Walking the binding site of polyhydroxyalkanoic acid synthase with an antibody Fv

A lysine near the middle of this site sets its character. It sits among greasy side chains, yet it carries a positive charge, and both chains of the antibody reach it. The target is a bacterial polyhydroxyalkanoic acid synthase, possibly a single domain of it. The binder is an antibody Fv, with its heavy chain written HC and its light chain LC. The structures and the binding outcomes here were all computed from predicted interfaces; none has been measured.

Target sequence: MHIQVPYKHSKDKLDAYNKTKSIITSDYFNQWDVEVEIECAEEHPRIIVQGSGFRLQVNFEETSCEAYLELGLKYKLFQGIIEKKITNELSRKL

Starting binder, heavy then light chain: VH: EVQLVESGGGLVQPGGSLRLSCAASGFTSSIPIMHWVRQAPGKGLEWVASINTDDGSTSYADSVKGRFTISADTSKNTAYLQMNSLRAEDTAVYYCARATFEYDSDSDILYELMDYWGQGTLVTVSS VL: DIQMTQSPSSLSASVGDRVTITCRASQSIRRNLAWYQQKPGKAPKLLIYSASYLASGVPSRFSGSRSGTDFTLTISSLQPEDFATYYCQQQYSSVETFGQGTKVEIK

Residues are numbered sequentially along each chain. The central lysine is target Lys74. In the starting model, HC Glu112 and LC Glu96 formed salt bridges with it, while HC Ile33, Phe101 and Leu110 packed against it. Around it lay a greasy strip (target Leu73, Leu77, Phe78, Ile81 and Ile82), two more lysines (Lys76 and Lys85), and an acidic loop containing Asp33 and Glu35, next to Trp32. Each mutant below was built on the incumbent, the best design up to that point.

1. It was HC I33L, HC S107T, LC R31S and LC S94E that were evaluated together, and the resulting binder was predicted to be tighter than the starting design. In CDR-H1, Ile33 had packed on target Leu73, Lys74 and Leu77; Leu33 kept the first two. In CDR-H3, Thr107 lightly touched Trp32, where Ser107 had made no steady contact. LC residue 31, in CDR-L1, had no steady contact before or after. The clearest change was in CDR-L3: Ser94 had only grazed Leu73 and Lys74, whereas Glu94 packed on Gly72 and Leu73 and its side chain hydrogen-bonded to the backbone of Leu73. The longer, polar Glu94 may have helped, but the four mutations were not separated. All four were carried forward.

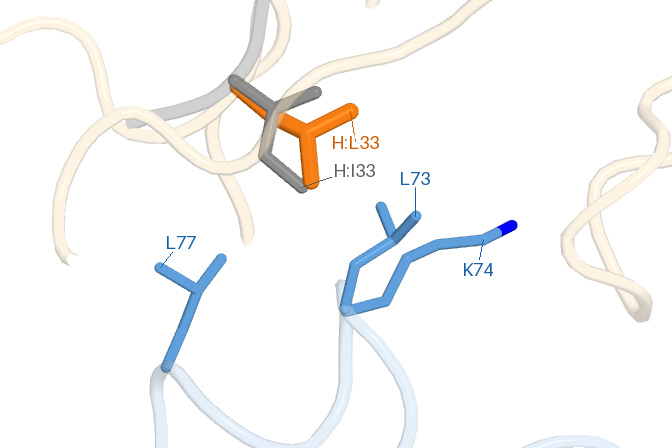
Close-up of HC I33L near target Leu73, Lys74 and Leu77, with the old side chain in gray, the new one in orange and the target's residues in blue. These views use one predicted model apiece and draw its polar contacts as dashes; a bond that most other predictions lack is treated as absent in the text.

2. Taken together, HC S50Y, HC F101Y, HC D108W and LC S28Y gave a mutant expected to bind far less tightly than the incumbent. Phe101 had packed on target Lys74, Leu77 and Phe78, and Asp108 had paired its charge with Lys85. Ser50, in CDR-H2, had lightly touched Leu73, and LC Ser28 had hydrogen-bonded to the backbone of Asp33. The model settled on no reliable pose for the mutant, so its new contacts cannot be read. Three bulky aromatics arriving where smaller side chains had been may have crowded the interface. The incumbent stayed.

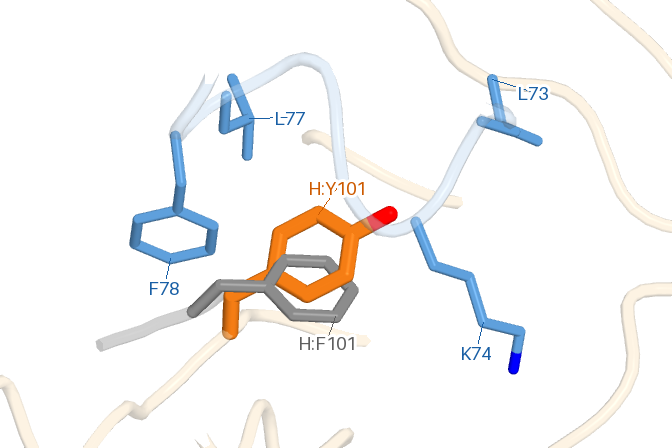
Close-up of HC F101Y near target Leu73, Lys74, Leu77 and Phe78.

3. The outcome of HC P32Y, HC S57A, HC F101L and LC S28D was a large predicted loss of binding. Pro32, in CDR-H1, had packed on target Leu77, beside the Phe101 contacts, and Ser57 had brushed Leu73 and Lys76. Again no dependable pose emerged. LC Asp28 would have placed a negative charge near the target's own Asp33, a plausible cost, though not one this mutant isolates. The incumbent stayed.

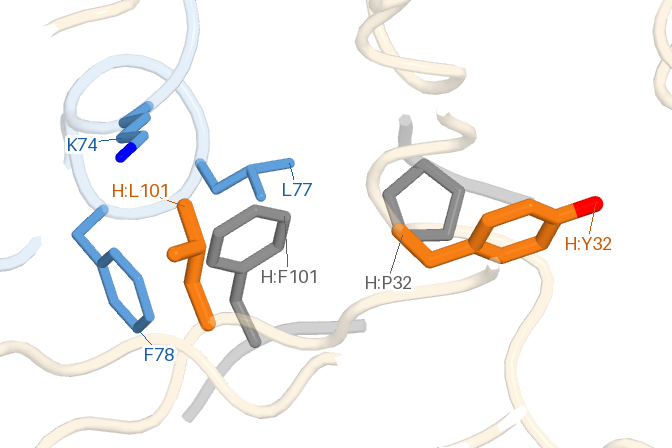
Close-up of HC F101L and HC P32Y near target Lys74, Leu77 and Phe78.

4. It was target binding that was assessed for the mutant with HC Y103I and HC D108A, and it was predicted to bind more strongly than the incumbent. On paper it gave up a good deal. Tyr103 had packed on target Tyr75, Phe78, Ile81 and Ile82, while Ile103 kept only Phe78; Asp108 lost its salt bridge with Lys85 and its backbone hydrogen bond to Tyr75. In exchange, Ala108 packed on Trp32 and Lys85, Ile109 packed on Trp32, and the backbone of Asp106 hydrogen-bonded to Lys85. A small, nonpolar Ala108 may have suited the face of Trp32 better than a charged residue. Both mutations were carried forward.

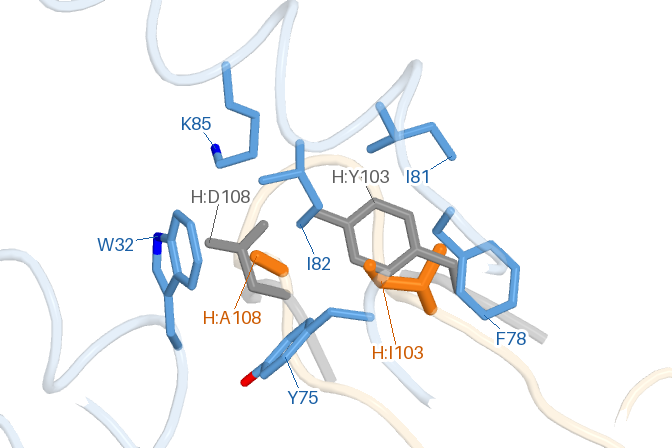
Close-up of HC Y103I and HC D108A near target Trp32, Tyr75, Phe78, Ile81, Ile82 and Lys85.

5. When HC L33R, HC N52P, HC D54S and HC S105E were introduced into the incumbent, predicted binding declined sharply. Leu33 had packed on target Leu73, and the side chain of Asn52, in CDR-H2, had hydrogen-bonded to that residue's backbone. Asp54 and Ser105 had made only light contacts. The mutant had no trustworthy pose. Proline's side chain cannot form the hydrogen bond that Asn52 made, which probably contributed. The incumbent stayed.

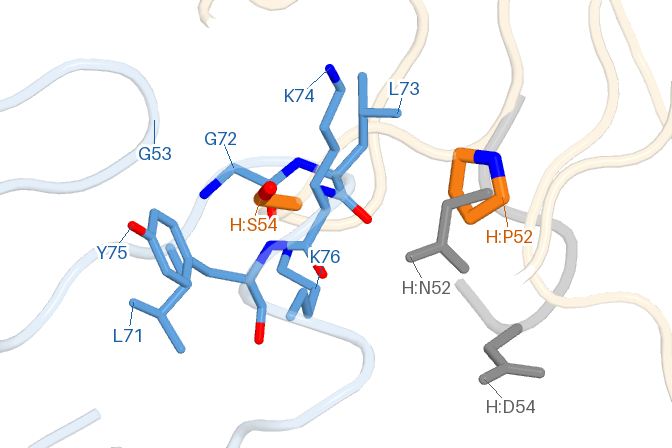
Close-up of HC N52P and HC D54S laid onto the earlier design's pose, near target Gly72, Leu73 and Lys74.

6. With HC L33V and HC D55T installed, the binder was predicted to prove inferior to the incumbent. Val33 still packed on target Leu73. Asp55, in CDR-H2, had both packed on Lys76 and formed a salt bridge with it; Thr55 kept the packing alone. Ile103 gained Tyr75 and Ile82, but Ala108 lost Trp32 and Lys85. The missing charge opposite Lys76 is the likeliest reason, with Val33 not ruled out. The incumbent stayed.

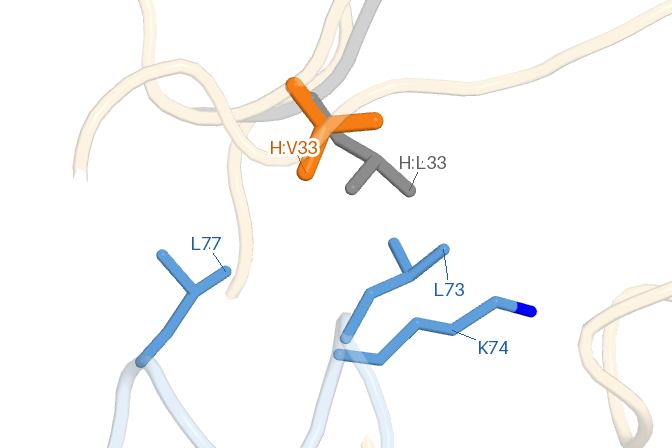
Close-up of HC L33V near target Leu73, Lys74 and Leu77.

7. It was HC S50D, HC T58N, HC S59R and HC D106L that were evaluated next, and the resulting binder was predicted to be much looser than the incumbent. The three CDR-H2 residues had each lightly touched target Leu73, and Asp106 had offered a backbone hydrogen bond to Lys85. No firm pose was found. Leu106 removed a negative charge close to Lys85, and Asp50 put one beside greasy Leu73; either might have hurt. The incumbent stayed.

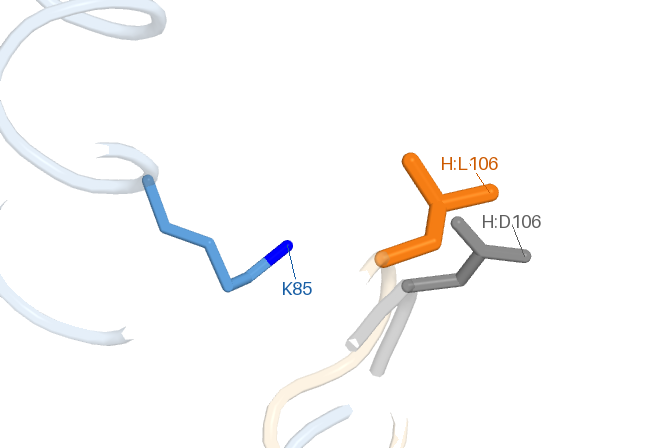
Close-up of HC D106L laid onto the earlier design's pose, near target Lys85.

8. Taken together, HC S50I and LC E96D gave a mutant expected to bind far less tightly than the incumbent. The contacts scarcely hint at this. Ile50 packed on target Leu73, which Ser50 had only grazed, and LC Asp96, in CDR-L3, kept the salt bridge with Lys74. Elsewhere, Ala108 lost Trp32, Asp55 lost its packing on Lys76, and LC Ser28 lost a hydrogen bond to Glu35. Those losses seem small beside the drop, which remains unexplained. The incumbent stayed.

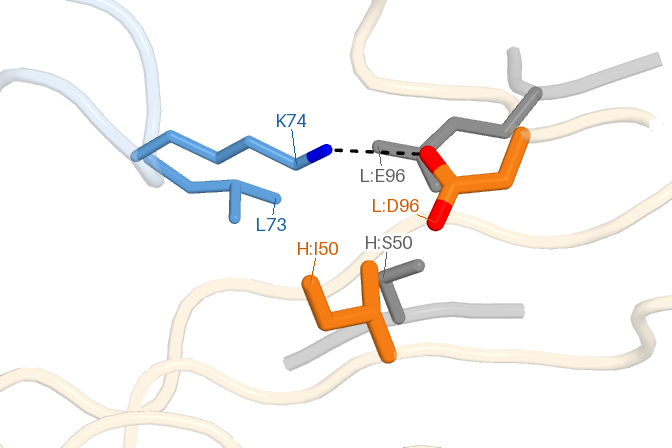
Close-up of LC E96D and HC S50I near target Leu73 and Lys74.

9. The outcome of HC I103F and LC S31E was a predicted loss of binding. Phe103 regained the greasy contacts, packing on target Tyr75, Phe78, Ile81 and Ile82. LC Ser31, however, had made a backbone hydrogen bond to Asp33, and Glu31 made no steady contact. Ala108 also lost its packing on Trp32 and Lys85. Repulsion between Glu31 and the nearby acidic Asp33 is a reasonable suspicion, but Phe103 cannot be cleared. The incumbent stayed.

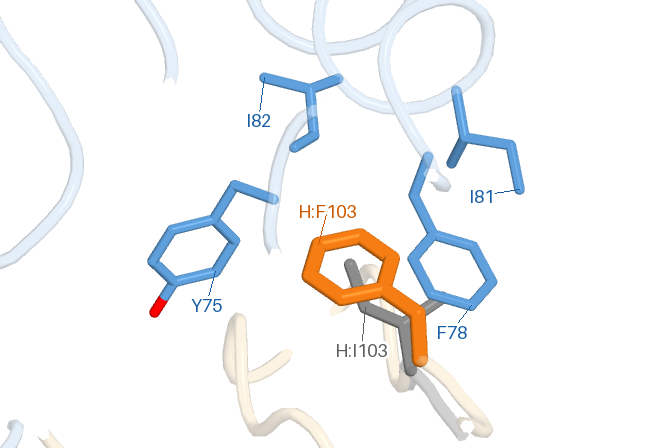
Close-up of HC I103F near target Tyr75, Phe78, Ile81 and Ile82.

10. It was target binding that was assessed for the mutant with HC P32Y and HC F101L, and it was predicted to bind far less strongly than the incumbent. Leu101 still packed on target Lys74, Leu77 and Phe78, as Phe101 had. Tyr32 made no steady contact, so Pro32's packing on Leu77 was lost, although HC Ile31 and Asn52 moved onto Leu77. Ala108 and Ile109 both came away from Trp32. Leucine lacks the aromatic ring of phenylalanine, which may matter here even with the same neighbors. The incumbent stayed.

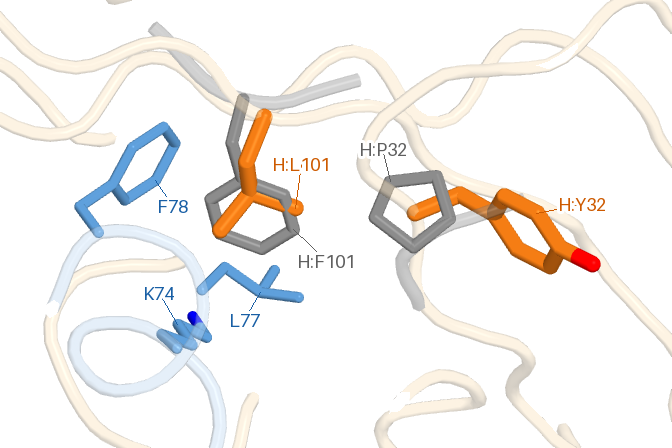
Close-up of HC F101L and HC P32Y near target Lys74, Leu77 and Phe78.

11. When HC P32V and HC F101L were introduced into the incumbent, predicted binding declined sharply. Val32, small and greasy, also failed to hold target Leu77, and Leu101 again kept all three of its neighbors. Ala108 once more lost Trp32 and Lys85. Since Tyr32 was large and Val32 small, size alone does not account for the trouble at position 32; F101L was present both times and may carry much of the cost. The incumbent stayed.

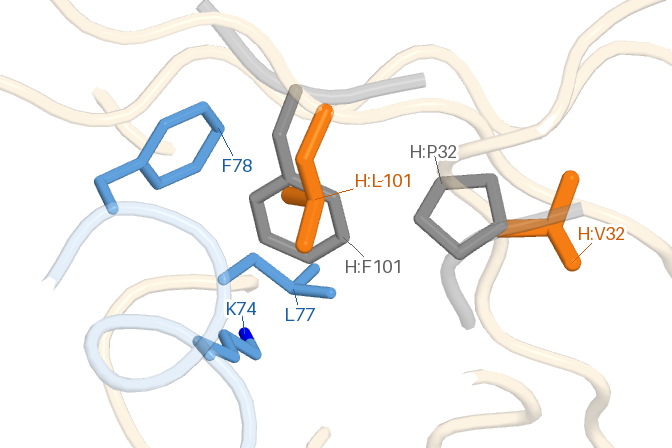
Close-up of HC F101L and HC P32V near target Lys74, Leu77 and Phe78.

12. With HC S105V, HC A108P, HC I109K and LC R30I installed, the binder was predicted to prove far inferior to the incumbent. LC Arg30, in CDR-L1, had been the anchor on the acidic loop, with salt bridges to target Asp33 and Glu35 and hydrogen bonds to Asn30 and the backbone of Val34. Ile30 kept only the packing on Asp33, Val34 and Glu35. Lys109 gained a salt bridge with Asp33 but gave up Trp32, and Pro108 shifted to Phe29 and Val34. Losing Arg30's charge probably weighed heavily. The incumbent stayed.

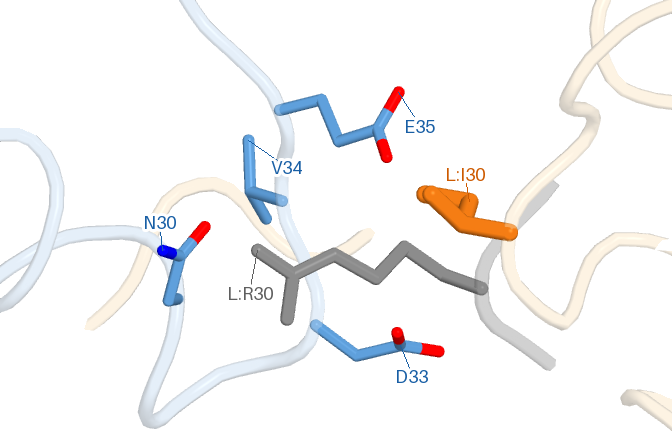
Close-up of LC R30I near target Asn30, Asp33, Val34 and Glu35.

13. It was LC N32K and LC S93T that were evaluated, and the resulting binder was predicted to be tighter than the incumbent. The contacts changed little. Lys32, in CDR-L1, lightly touched target Trp32 and Asp33, where Asn32 had touched only Asp33. Thr93, in CDR-L3, kept the backbone hydrogen bond to Lys74. HC Ile103 also gained Ile82. A positive charge near the acidic loop is a plausible benefit. Both mutations were carried forward.

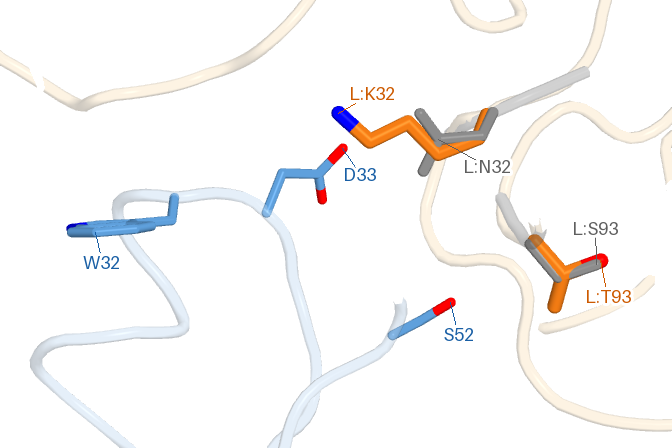
Close-up of LC S93T and LC N32K near target Trp32, Asp33 and Ser52.

14. Taken together, HC Y111K and LC E96D gave a mutant expected to bind about as tightly as the incumbent. HC residue 111, in CDR-H3, made no steady contact as Tyr or Lys. LC Asp96 kept the salt bridge with target Lys74 and lost only the packing, presumably because its side chain is shorter. The acid itself seems to be what counted in this pair. The incumbent stayed.

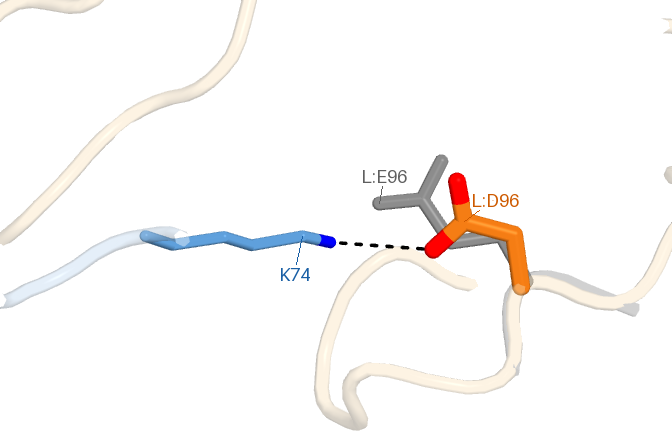
Close-up of LC E96D near target Lys74.

15. The outcome of HC S50I and HC D54N was no real predicted change in binding. Ile50 packed on target Leu73, Asn54 grazed Leu77 just as Asp54 had, and Leu33 gained Leu77. The extra greasy contact brought no visible benefit, and the contacts do not say why. The incumbent stayed.

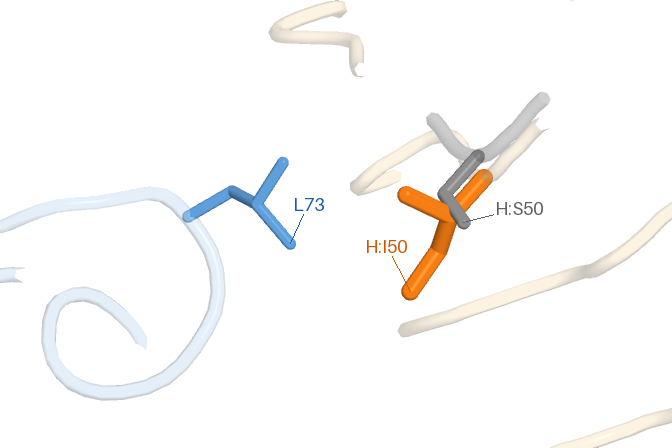
Close-up of HC S50I near target Leu73.

16. It was target binding that was assessed for the mutant with HC D55S, HC F101W, HC L110F and LC E96L, and it was predicted to bind far less strongly than the incumbent. Trp101 held only target Phe78, losing Lys74 and Leu77. Phe110 kept all of Leu110's neighbors: Lys74, Tyr75 and Phe78. Ser55 and LC Leu96 merely brushed Lys76 and Lys74, and both salt bridges disappeared. Losing two acids opposite two lysines is a likely part of the cost. The incumbent stayed.

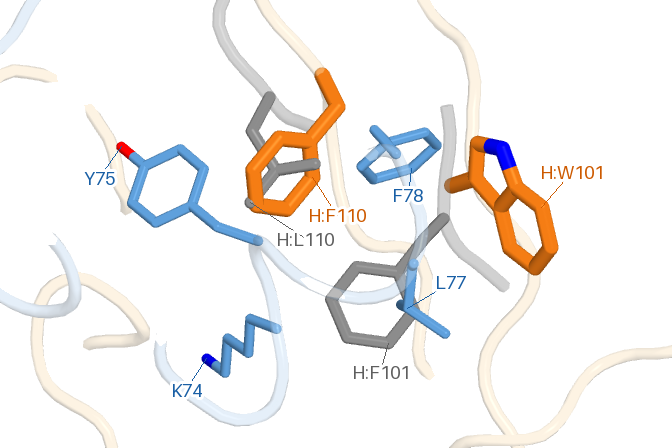
Close-up of HC L110F and HC F101W near target Lys74, Tyr75, Leu77 and Phe78.

17. When HC S105A and HC E112Y were introduced into the incumbent, predicted binding declined sharply. Ala105 kept the same light touches on target Ile81 and Lys85. Glu112, in CDR-H3, had formed a salt bridge with Lys74, which Tyr112 replaced with packing alone. Leu33 also lost Leu73, and LC Arg30 lost its salt bridge with Asp33. The missing negative charge at position 112 is the likelier cause. The incumbent stayed.

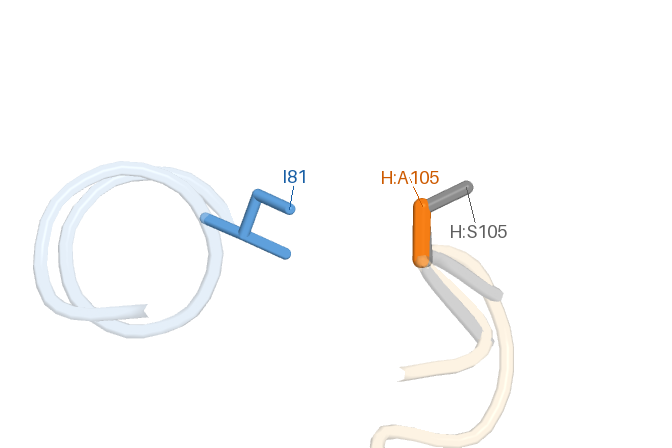
Close-up of HC S105A near target Ile81.

18. With HC S50V, HC T58V, LC S31N and LC E96Q installed, the binder was predicted to prove equivalent to the incumbent. Val50 and Val58 touched target Leu73 as lightly as before. LC Asn31 kept the backbone hydrogen bond to Asp33 and added a side-chain hydrogen bond and packing. LC Gln96 lost the salt bridge with Lys74, and LC Thr93 lost its backbone hydrogen bond there. The gains at Asp33 may have offset the losses at Lys74. The incumbent stayed.

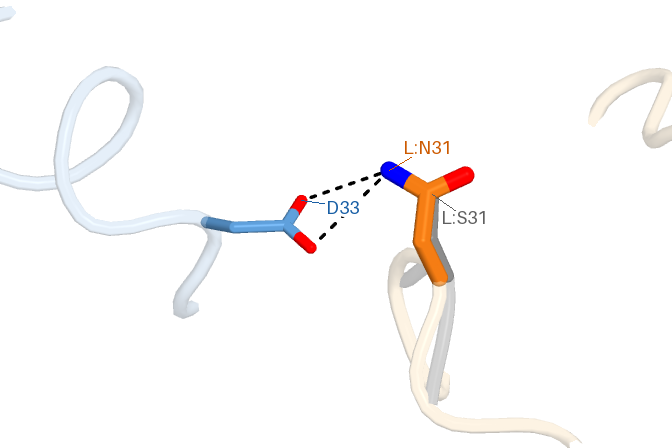
Close-up of LC S31N near target Asp33.

The best design overall was therefore the mutant from paragraph 13, predicted to bind far better than the starting antibody. It carries HC I33L, Y103I, S107T and D108A, and LC R31S, N32K, S93T and S94E.

Final binder, heavy then light chain: VH: EVQLVESGGGLVQPGGSLRLSCAASGFTSSIPLMHWVRQAPGKGLEWVASINTDDGSTSYADSVKGRFTISADTSKNTAYLQMNSLRAEDTAVYYCARATFEIDSDTAILYELMDYWGQGTLVTVSS VL: DIQMTQSPSSLSASVGDRVTITCRASQSIRSKLAWYQQKPGKAPKLLIYSASYLASGVPSRFSGSRSGTDFTLTISSLQPEDFATYYCQQQYTEVETFGQGTKVEIK

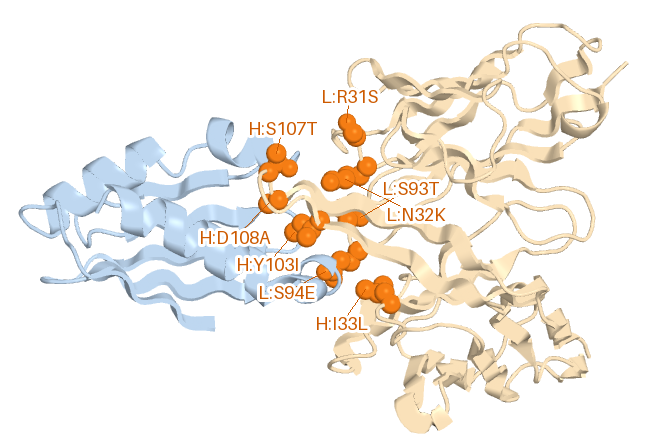
The whole final complex, with the target in pale blue, the binder in pale orange and the side chains that differ from the start as orange spheres.

What does this target want from a binder? The predictions favor acids opposite its lysines: HC Glu112 for Lys74 and HC Asp55 for Lys76. Every mutant that removed either one did worse, though always alongside other mutations. LC Glu96 looked more forgiving, since Asp and Gln were each tolerated in some company. On the acidic loop, the predictions favor a positive LC Arg30, perhaps helped by LC Lys32. They advise against adding acids at LC 28 or 31, although neither was tested alone.

For the greasy strip, HC Phe101 appears to need to stay phenylalanine: Tyr, Leu and Trp all appeared only in mutants with large predicted losses. HC Pro32 and Leu33 are best kept for now, and so is HC Asn52, whose side chain reaches the backbone of Leu73. Near Trp32, small Ala108 with greasy Ile109 was favored, whereas Trp or Pro at 108 came only with losses. HC position 50 tolerated Ile or Val in some mutants without any gain. The broader lesson is that a longer list of contacts did not reliably mean better predicted binding: Y103I gave up contacts in a mutant that improved, and I103F regained them in one that declined.